Our target was a bacterial PIN-family protein, the toxin component of a toxin-antitoxin system. Its sequence was: MVKEKMIFVIDTDIFLSGFIMSSYYPVRLIDYFSDERFVIALDDRIYFEYVSVLNSAGLGFEIRDVNYLLKFINETATFVTAGKLNIDLIYQSDLKFVEVAKSARVDAIITNNVEHFESARKVITVLTPKEAFKNLL

The binder was a nanobody of 119 residues, which began as: EVQLVESGGGLVQPGGSLRLSCAASGRTDSTGAMGWFRQAPGQEREFVALIKLITGRTDYSDSAKGRFTISRDNAKNTVYLQMNSLKPEDTGVYFCAAIRLRSSPFAYWGQGTQVTVSS

The site spanned several target helices and adjoining loops, with hydrophobic F19, M21, F61, L69 and F72 alongside charged D31, E62, R64 and D65. Numbering is sequential along each chain, with no antibody scheme applied. All structures and binding effects here were model predictions, and experiments might tell a different story. A script chose the substitutions, building each variant on the best design so far, the incumbent.

We began with K to F at position 52, S to Y at 104 and F to M at 106. On the target, the lysine had touched L59, the serine S34, and the phenylalanine F19, S34, L69 and F72. Per the model, the trio probably impaired recognition. No reliable pose emerged, so blaming the missing ring at 106 was only a guess.

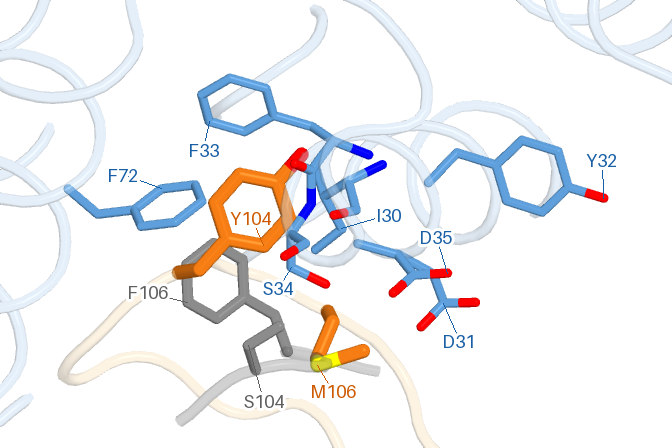
F to M at 106 and S to Y at 104, overlaid on the earlier pose near target S34 and F72, with old side chains gray, new ones orange and target residues blue. Here and below, any dashes link polar atoms that lie close in one sampled model; the discussion ignores those that don't recur across predictions.

Next came G to D at position 32, R to T at 102 and P to G at 105. The arginine had formed a salt bridge with target D65, while the other two only grazed the surface. Judged against the incumbent, this set conferred diminished predicted binding. Its placement was uncertain, but trading proline for glycine may have loosened the binder's CDR3 loop.

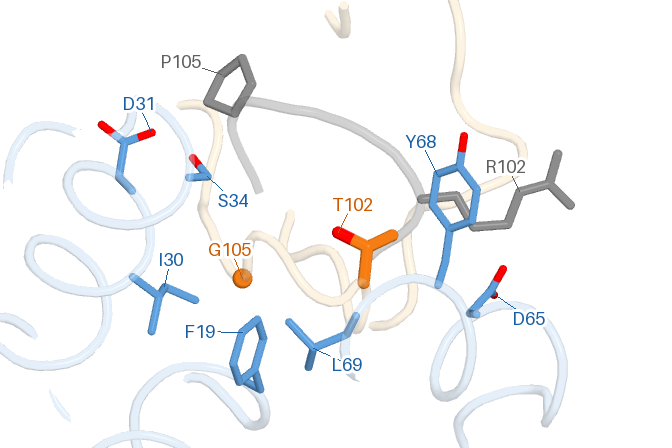
R to T at 102 and P to G at 105, overlaid near target D31, S34 and D65.

Another variant combined A to Y at position 33, A to R at 97 and P to S at 105. Both alanines had brushed target M21, and the proline target D31 and S34. The likely effect, as computed, was weaker binding. New contacts could not be assigned, though the bulky replacements plausibly crowded that methionine.

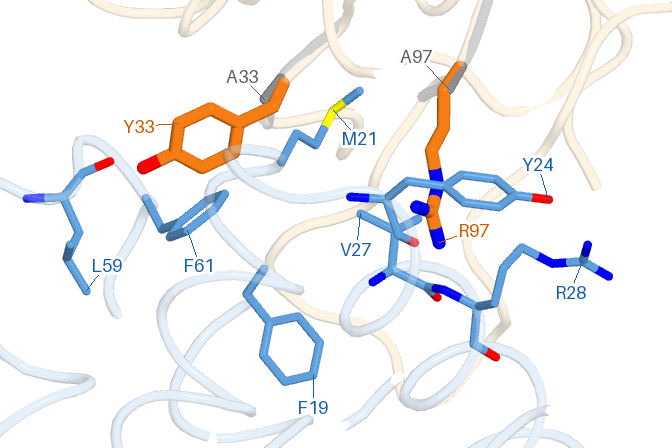
A to Y at 33 and A to R at 97, overlaid near target M21, Y24 and F61.

Then K to F at position 52 returned, with L to I at 101 and S to E at 103. The lysine had rested on target L59 and the leucine on target F19, F61 and D65; the serine had no consistent partner. Predicted affinity decreased relative to the incumbent. Without a dependable pose, the cause stayed open.

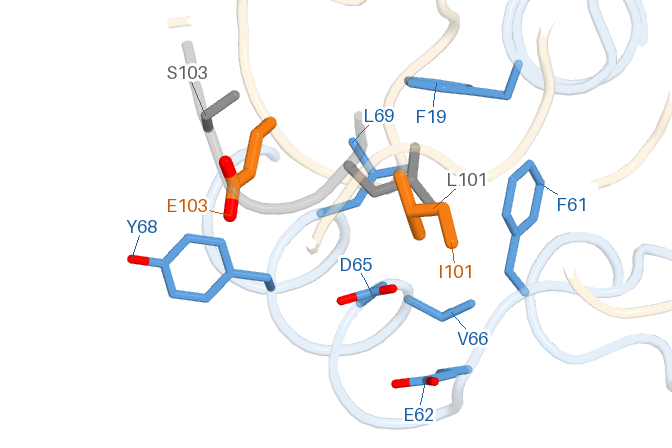
L to I at 101 and S to E at 103, overlaid near target F19, F61 and D65.

A single substitution followed, I to L at position 54, in CDR2, where isoleucine had leaned on target E62. According to the model, it probably enhanced recognition. Leucine reached target G60 and F61 as well as E62, suggesting that branching farther from the backbone let it settle along this loop. This variant became the incumbent.

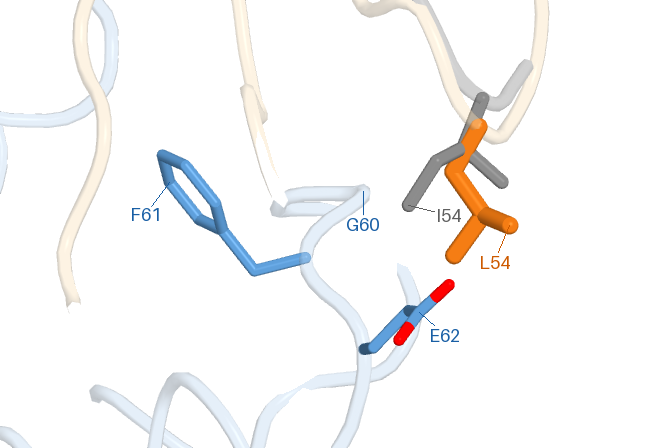
I to L at 54, beside target G60, F61 and E62.

In CDR1 came G to Y at position 32, where glycine had skimmed target G60 and F61. Set against the incumbent, this conferred greatly diminished binding in the prediction. No trustworthy complex resulted. Perhaps there was no room for a ring, or the loop needed glycine's backbone freedom.

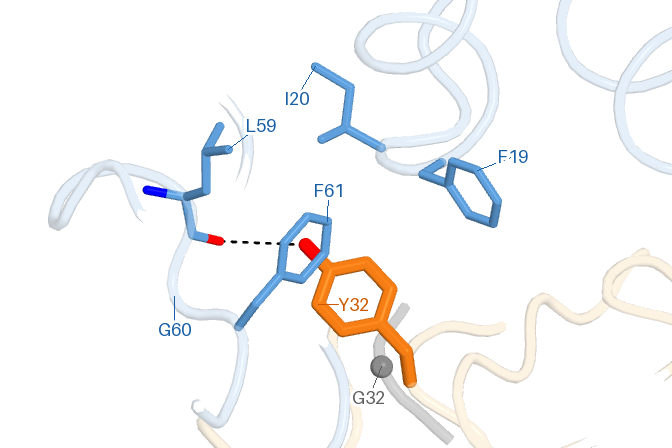
G to Y at 32, with target L59, G60 and F61.

Three CDR3 substitutions came together: I to Q at position 99, R to D at 102 and F to V at 106. On the target, the isoleucine had met F19, M21 and F61, the arginine R64 and D65, and the phenylalanine F19, I30, S34 and L69. The expected effect was much weaker binding. The geometry was unresolved, but reduced hydrophobic coverage and an acid near target D65 were both suspects.

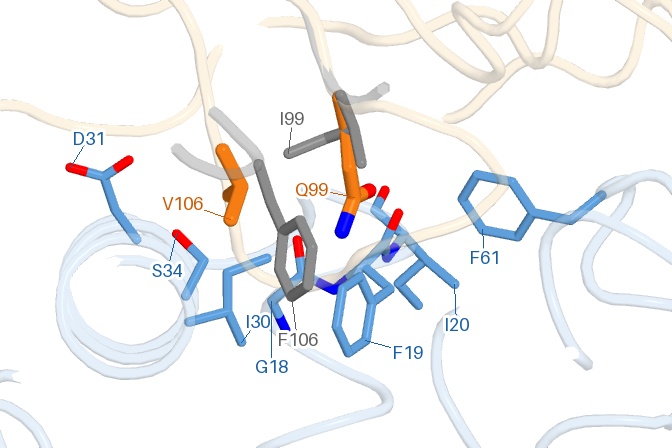
I to Q at 99 and F to V at 106, overlaid near target F19, I30 and F61.

The next variant carried L to T at position 50, A to G at 97 and A to L at 98. The leucine had pressed against target M21, which both alanines touched lightly. Modelled affinity increased over the incumbent's. Binder T50 kept that contact and added a hydrogen bond to the backbone of target I20, while G97 and L98 stayed marginal. Elsewhere, binder T31, A33 and I99 gained contact with target E62, I20 and V27, respectively, so the interface may have reseated. No substitution could take sole credit, and all three were carried forward.

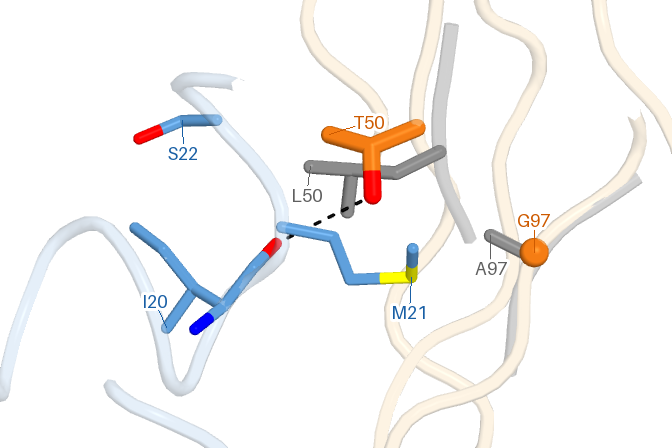
L to T at 50 and A to G at 97, beside target I20, M21 and S22.

Then came L to R at position 101 alone, replacing a leucine that lay against target F19, D65 and L69. Per the model, this probably impaired recognition severely. The binder could not be placed reliably. Despite the nearby acid, this spot seemed too hydrophobic for a long, charged side chain.

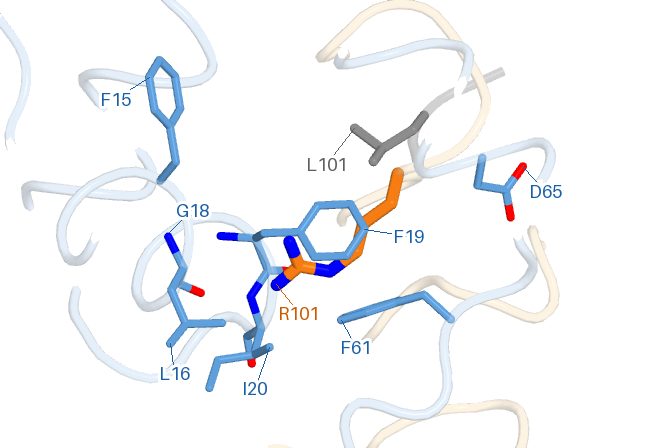
L to R at 101, overlaid near target F19, F61 and D65.

A to V at position 33 arrived with two reversions, G to A at 97 and L to A at 98. Binder A33 had contacted target I20 and M21, and the other two had only brushed the latter. Compared with the incumbent, the set conferred improved predicted binding. Binder V33 added target F61, and binder A97 nestled against target M21, plausibly filling small hydrophobic gaps. Some contacts vanished, including the hydrogen bond from binder T50, which thus appeared dispensable. This variant took over as incumbent.

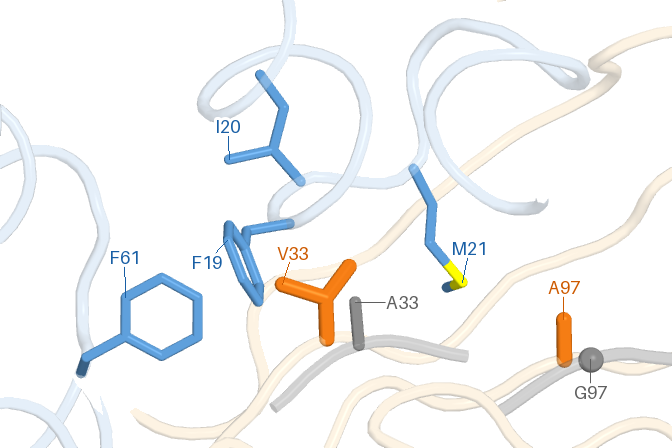
A to V at 33 and G to A at 97, beside target I20, M21 and F61.

We moved on to I to G at position 99, S to F at 103 and F to L at 106. The isoleucine had covered target F19 and M21, the serine had grazed target Y68, and the phenylalanine had sat among target F19, I30, S34, L69 and F72. The likely result, by computation, was far weaker binding. No clear pose survived, possibly because two side chains covering target F19 shrank together.

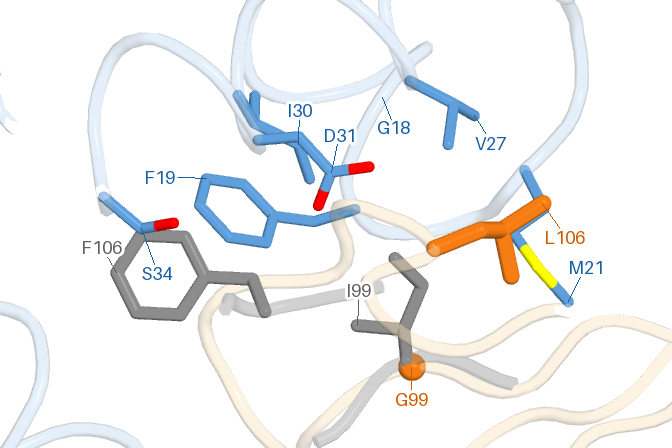
F to L at 106 and I to G at 99, overlaid near target F19, M21 and I30.

Another combination was G to D at position 32, L to H at 54 and F to V at 106. The glycine and leucine had lightly touched target F61 and G60, respectively, and the phenylalanine had occupied the target's patch around I30 and L69. Computed affinity fell sharply from the incumbent's. The arrangement was indeterminate, although valine may have been too short for that patch.

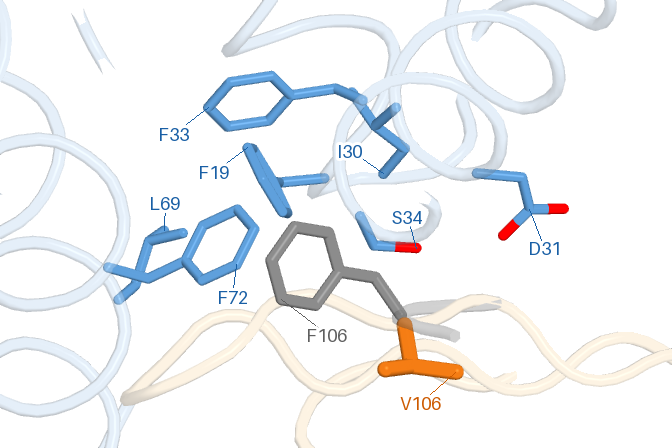
F to V at 106, overlaid near target F19, I30, L69 and F72.

Next was L to F at position 101 by itself, where leucine had contacted target F19, F61 and D65. In the model's view, it probably impaired recognition. Yet the ring kept those partners and added target L69, while binder T55 gained target G60. The contacts did not explain the loss; perhaps the larger ring fitted only with strain.

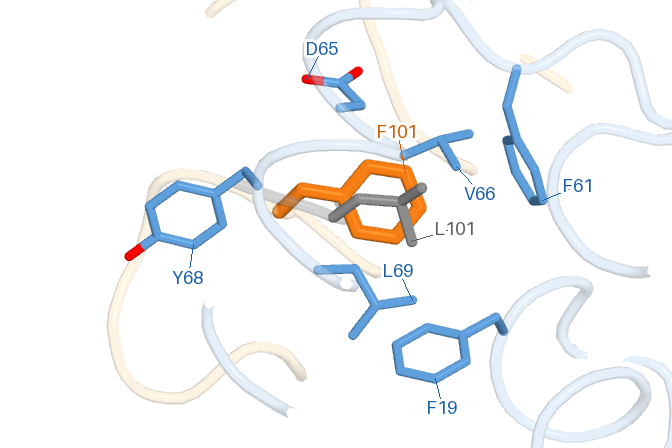
L to F at 101, beside target F19, F61, D65 and L69.

T to A at position 31 was then joined by L to S at 101 and S to R at 103. On the target, the threonine had met E62, the leucine F19, F61 and D65, and the serine, faintly, Y68. Judged against the incumbent, these conferred greatly diminished modelled binding. With no credible pose to inspect, losing leucine's hydrophobic bulk was one reasonable explanation.

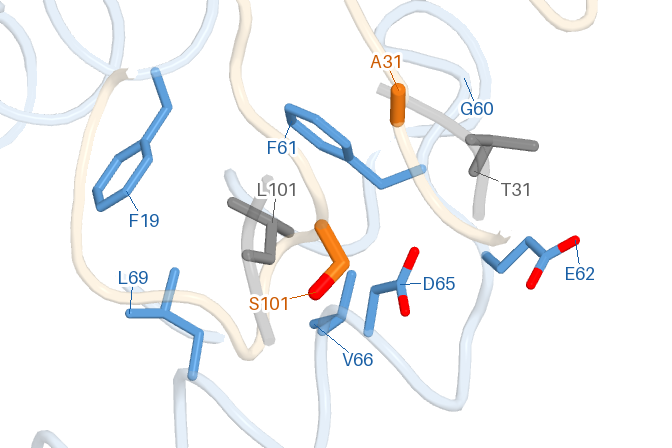
L to S at 101 and T to A at 31, overlaid near target F19, F61 and E62.

A further variant had L to N at position 101, S to T at 104 and A to N at 107. The leucine had lain on target F19, F61 and D65, the serine had skimmed target S34, and the alanine's backbone had hydrogen-bonded to target D31. Binding was expected to get much weaker. The new contacts were unknown, but a polar amide at 101 may have suited the target's aromatic rings poorly.

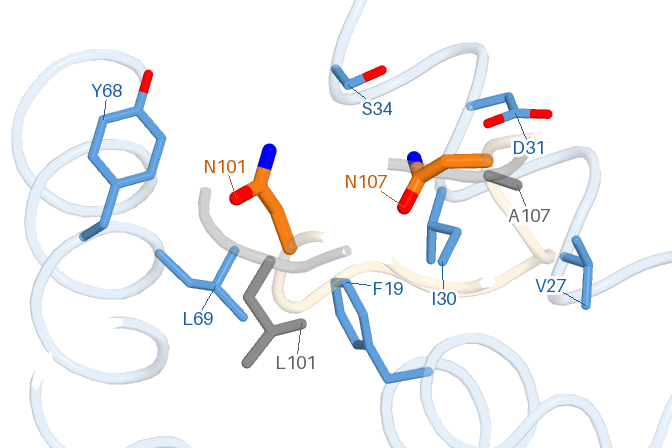
L to N at 101 and A to N at 107, overlaid near target F19, D31 and L69.

After that came G to L at position 35, K to F at 52 and F to N at 106. The glycine had just reached target M21, the lysine had touched target L59, and the phenylalanine had covered the target's F19, I30, L69 and F72. With the incumbent as reference, predicted affinity decreased steeply. No convincing pose emerged; crowding at 35 or polarity at 106 could have been responsible.

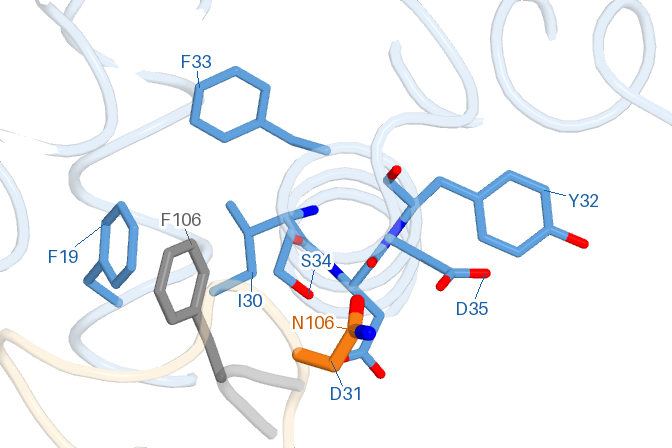
F to N at 106, overlaid near target F19, I30 and S34.

Then we had M to Y at position 34, F to E at 106 and A to W at 107. The methionine had grazed target M21, the phenylalanine had filled the same hydrophobic patch, and the alanine's backbone had bonded to target D31. Per the model, recognition was probably badly impaired. The binding mode was unclear, though burying a charge at 106 would plausibly have been costly.

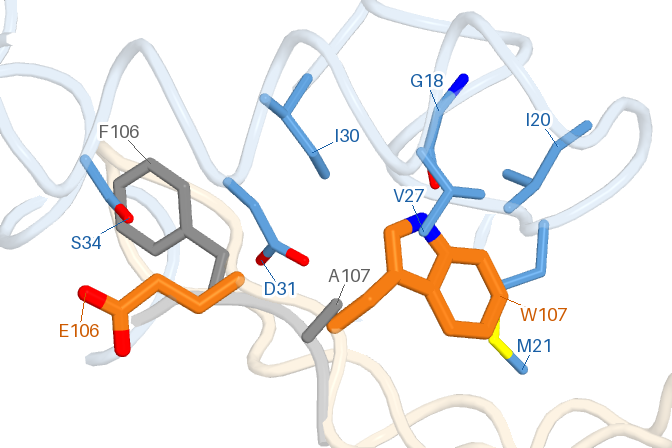
F to E at 106 and A to W at 107, overlaid near target V27, I30 and D31.

T to F at position 31 came with L to E at 54 and R to I at 102. On the target, the threonine had touched E62, the leucine had brushed G60, and the arginine had paired with D65 and met Y68, close to like-charged R64. Against the incumbent, these conferred essentially no change in predicted binding. Binder F31 had no steady partner, E54 lay against like-charged target E62, and I102 only skimmed target Y68, while binder S104 gained contact with target S34. That gain and relief of the arginine repulsion may have offset the losses. The incumbent stayed.

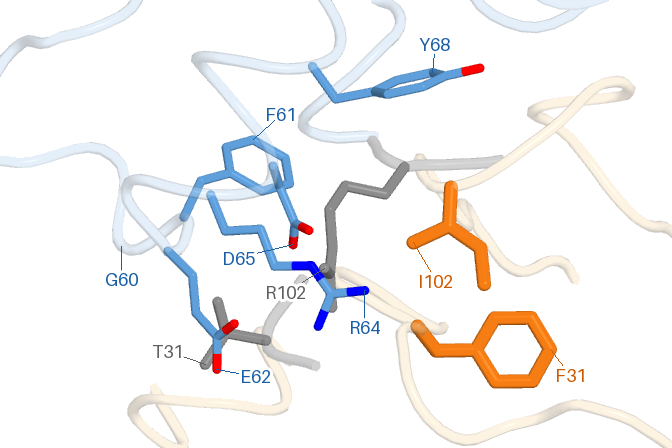
R to I at 102 and T to F at 31, with target E62, R64, D65 and Y68.

The best design overall therefore carried A to V at position 33, L to T at 50 and I to L at 54. It was predicted to bind far better than the start, with a confidently modelled interface. Its sequence was: EVQLVESGGGLVQPGGSLRLSCAASGRTDSTGVMGWFRQAPGQEREFVATIKLLTGRTDYSDSAKGRFTISRDNAKNTVYLQMNSLKPEDTGVYFCAAIRLRSSPFAYWGQGTQVTVSS

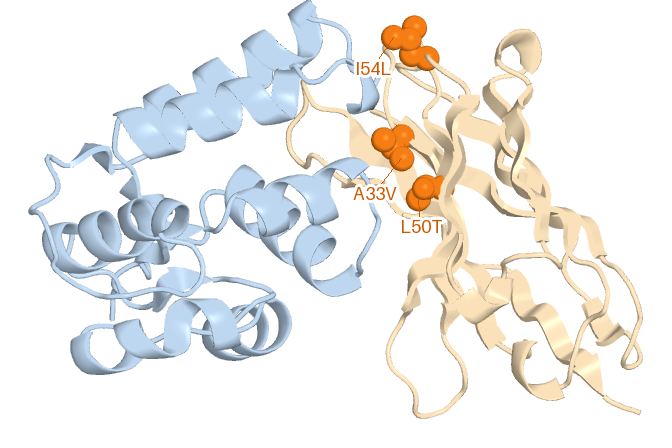
The whole final complex, with the target pale blue, the binder pale orange and side chains that differ from the start as orange spheres.

So what did this target want? The predictions favored a hydrophobic CDR3: binder I99 over target F19 and M21, binder L101 against target F19 and F61, and binder F106 among target F19, I30, L69 and F72. The case for leucine at 101 was clearest, since arginine and phenylalanine each did worse alone. Every variant altering 99 or 106 also lost ground, though always with other substitutions present.

Around that core, the predictions favored modest binder side chains: V33, T50 and A97 around target M21, and L54 near target G60. The binder's framework, never varied, laid F37, R45 and W109 against target Y24 and paired E44 with target K130. The salt bridge from binder R102 looked replaceable in at least one combination. What the predictions disfavored was a bulky ring at 32, charge or extra bulk at 101 and, more tentatively, crowding target M21 or making the binder's hydrophobic core smaller or more polar.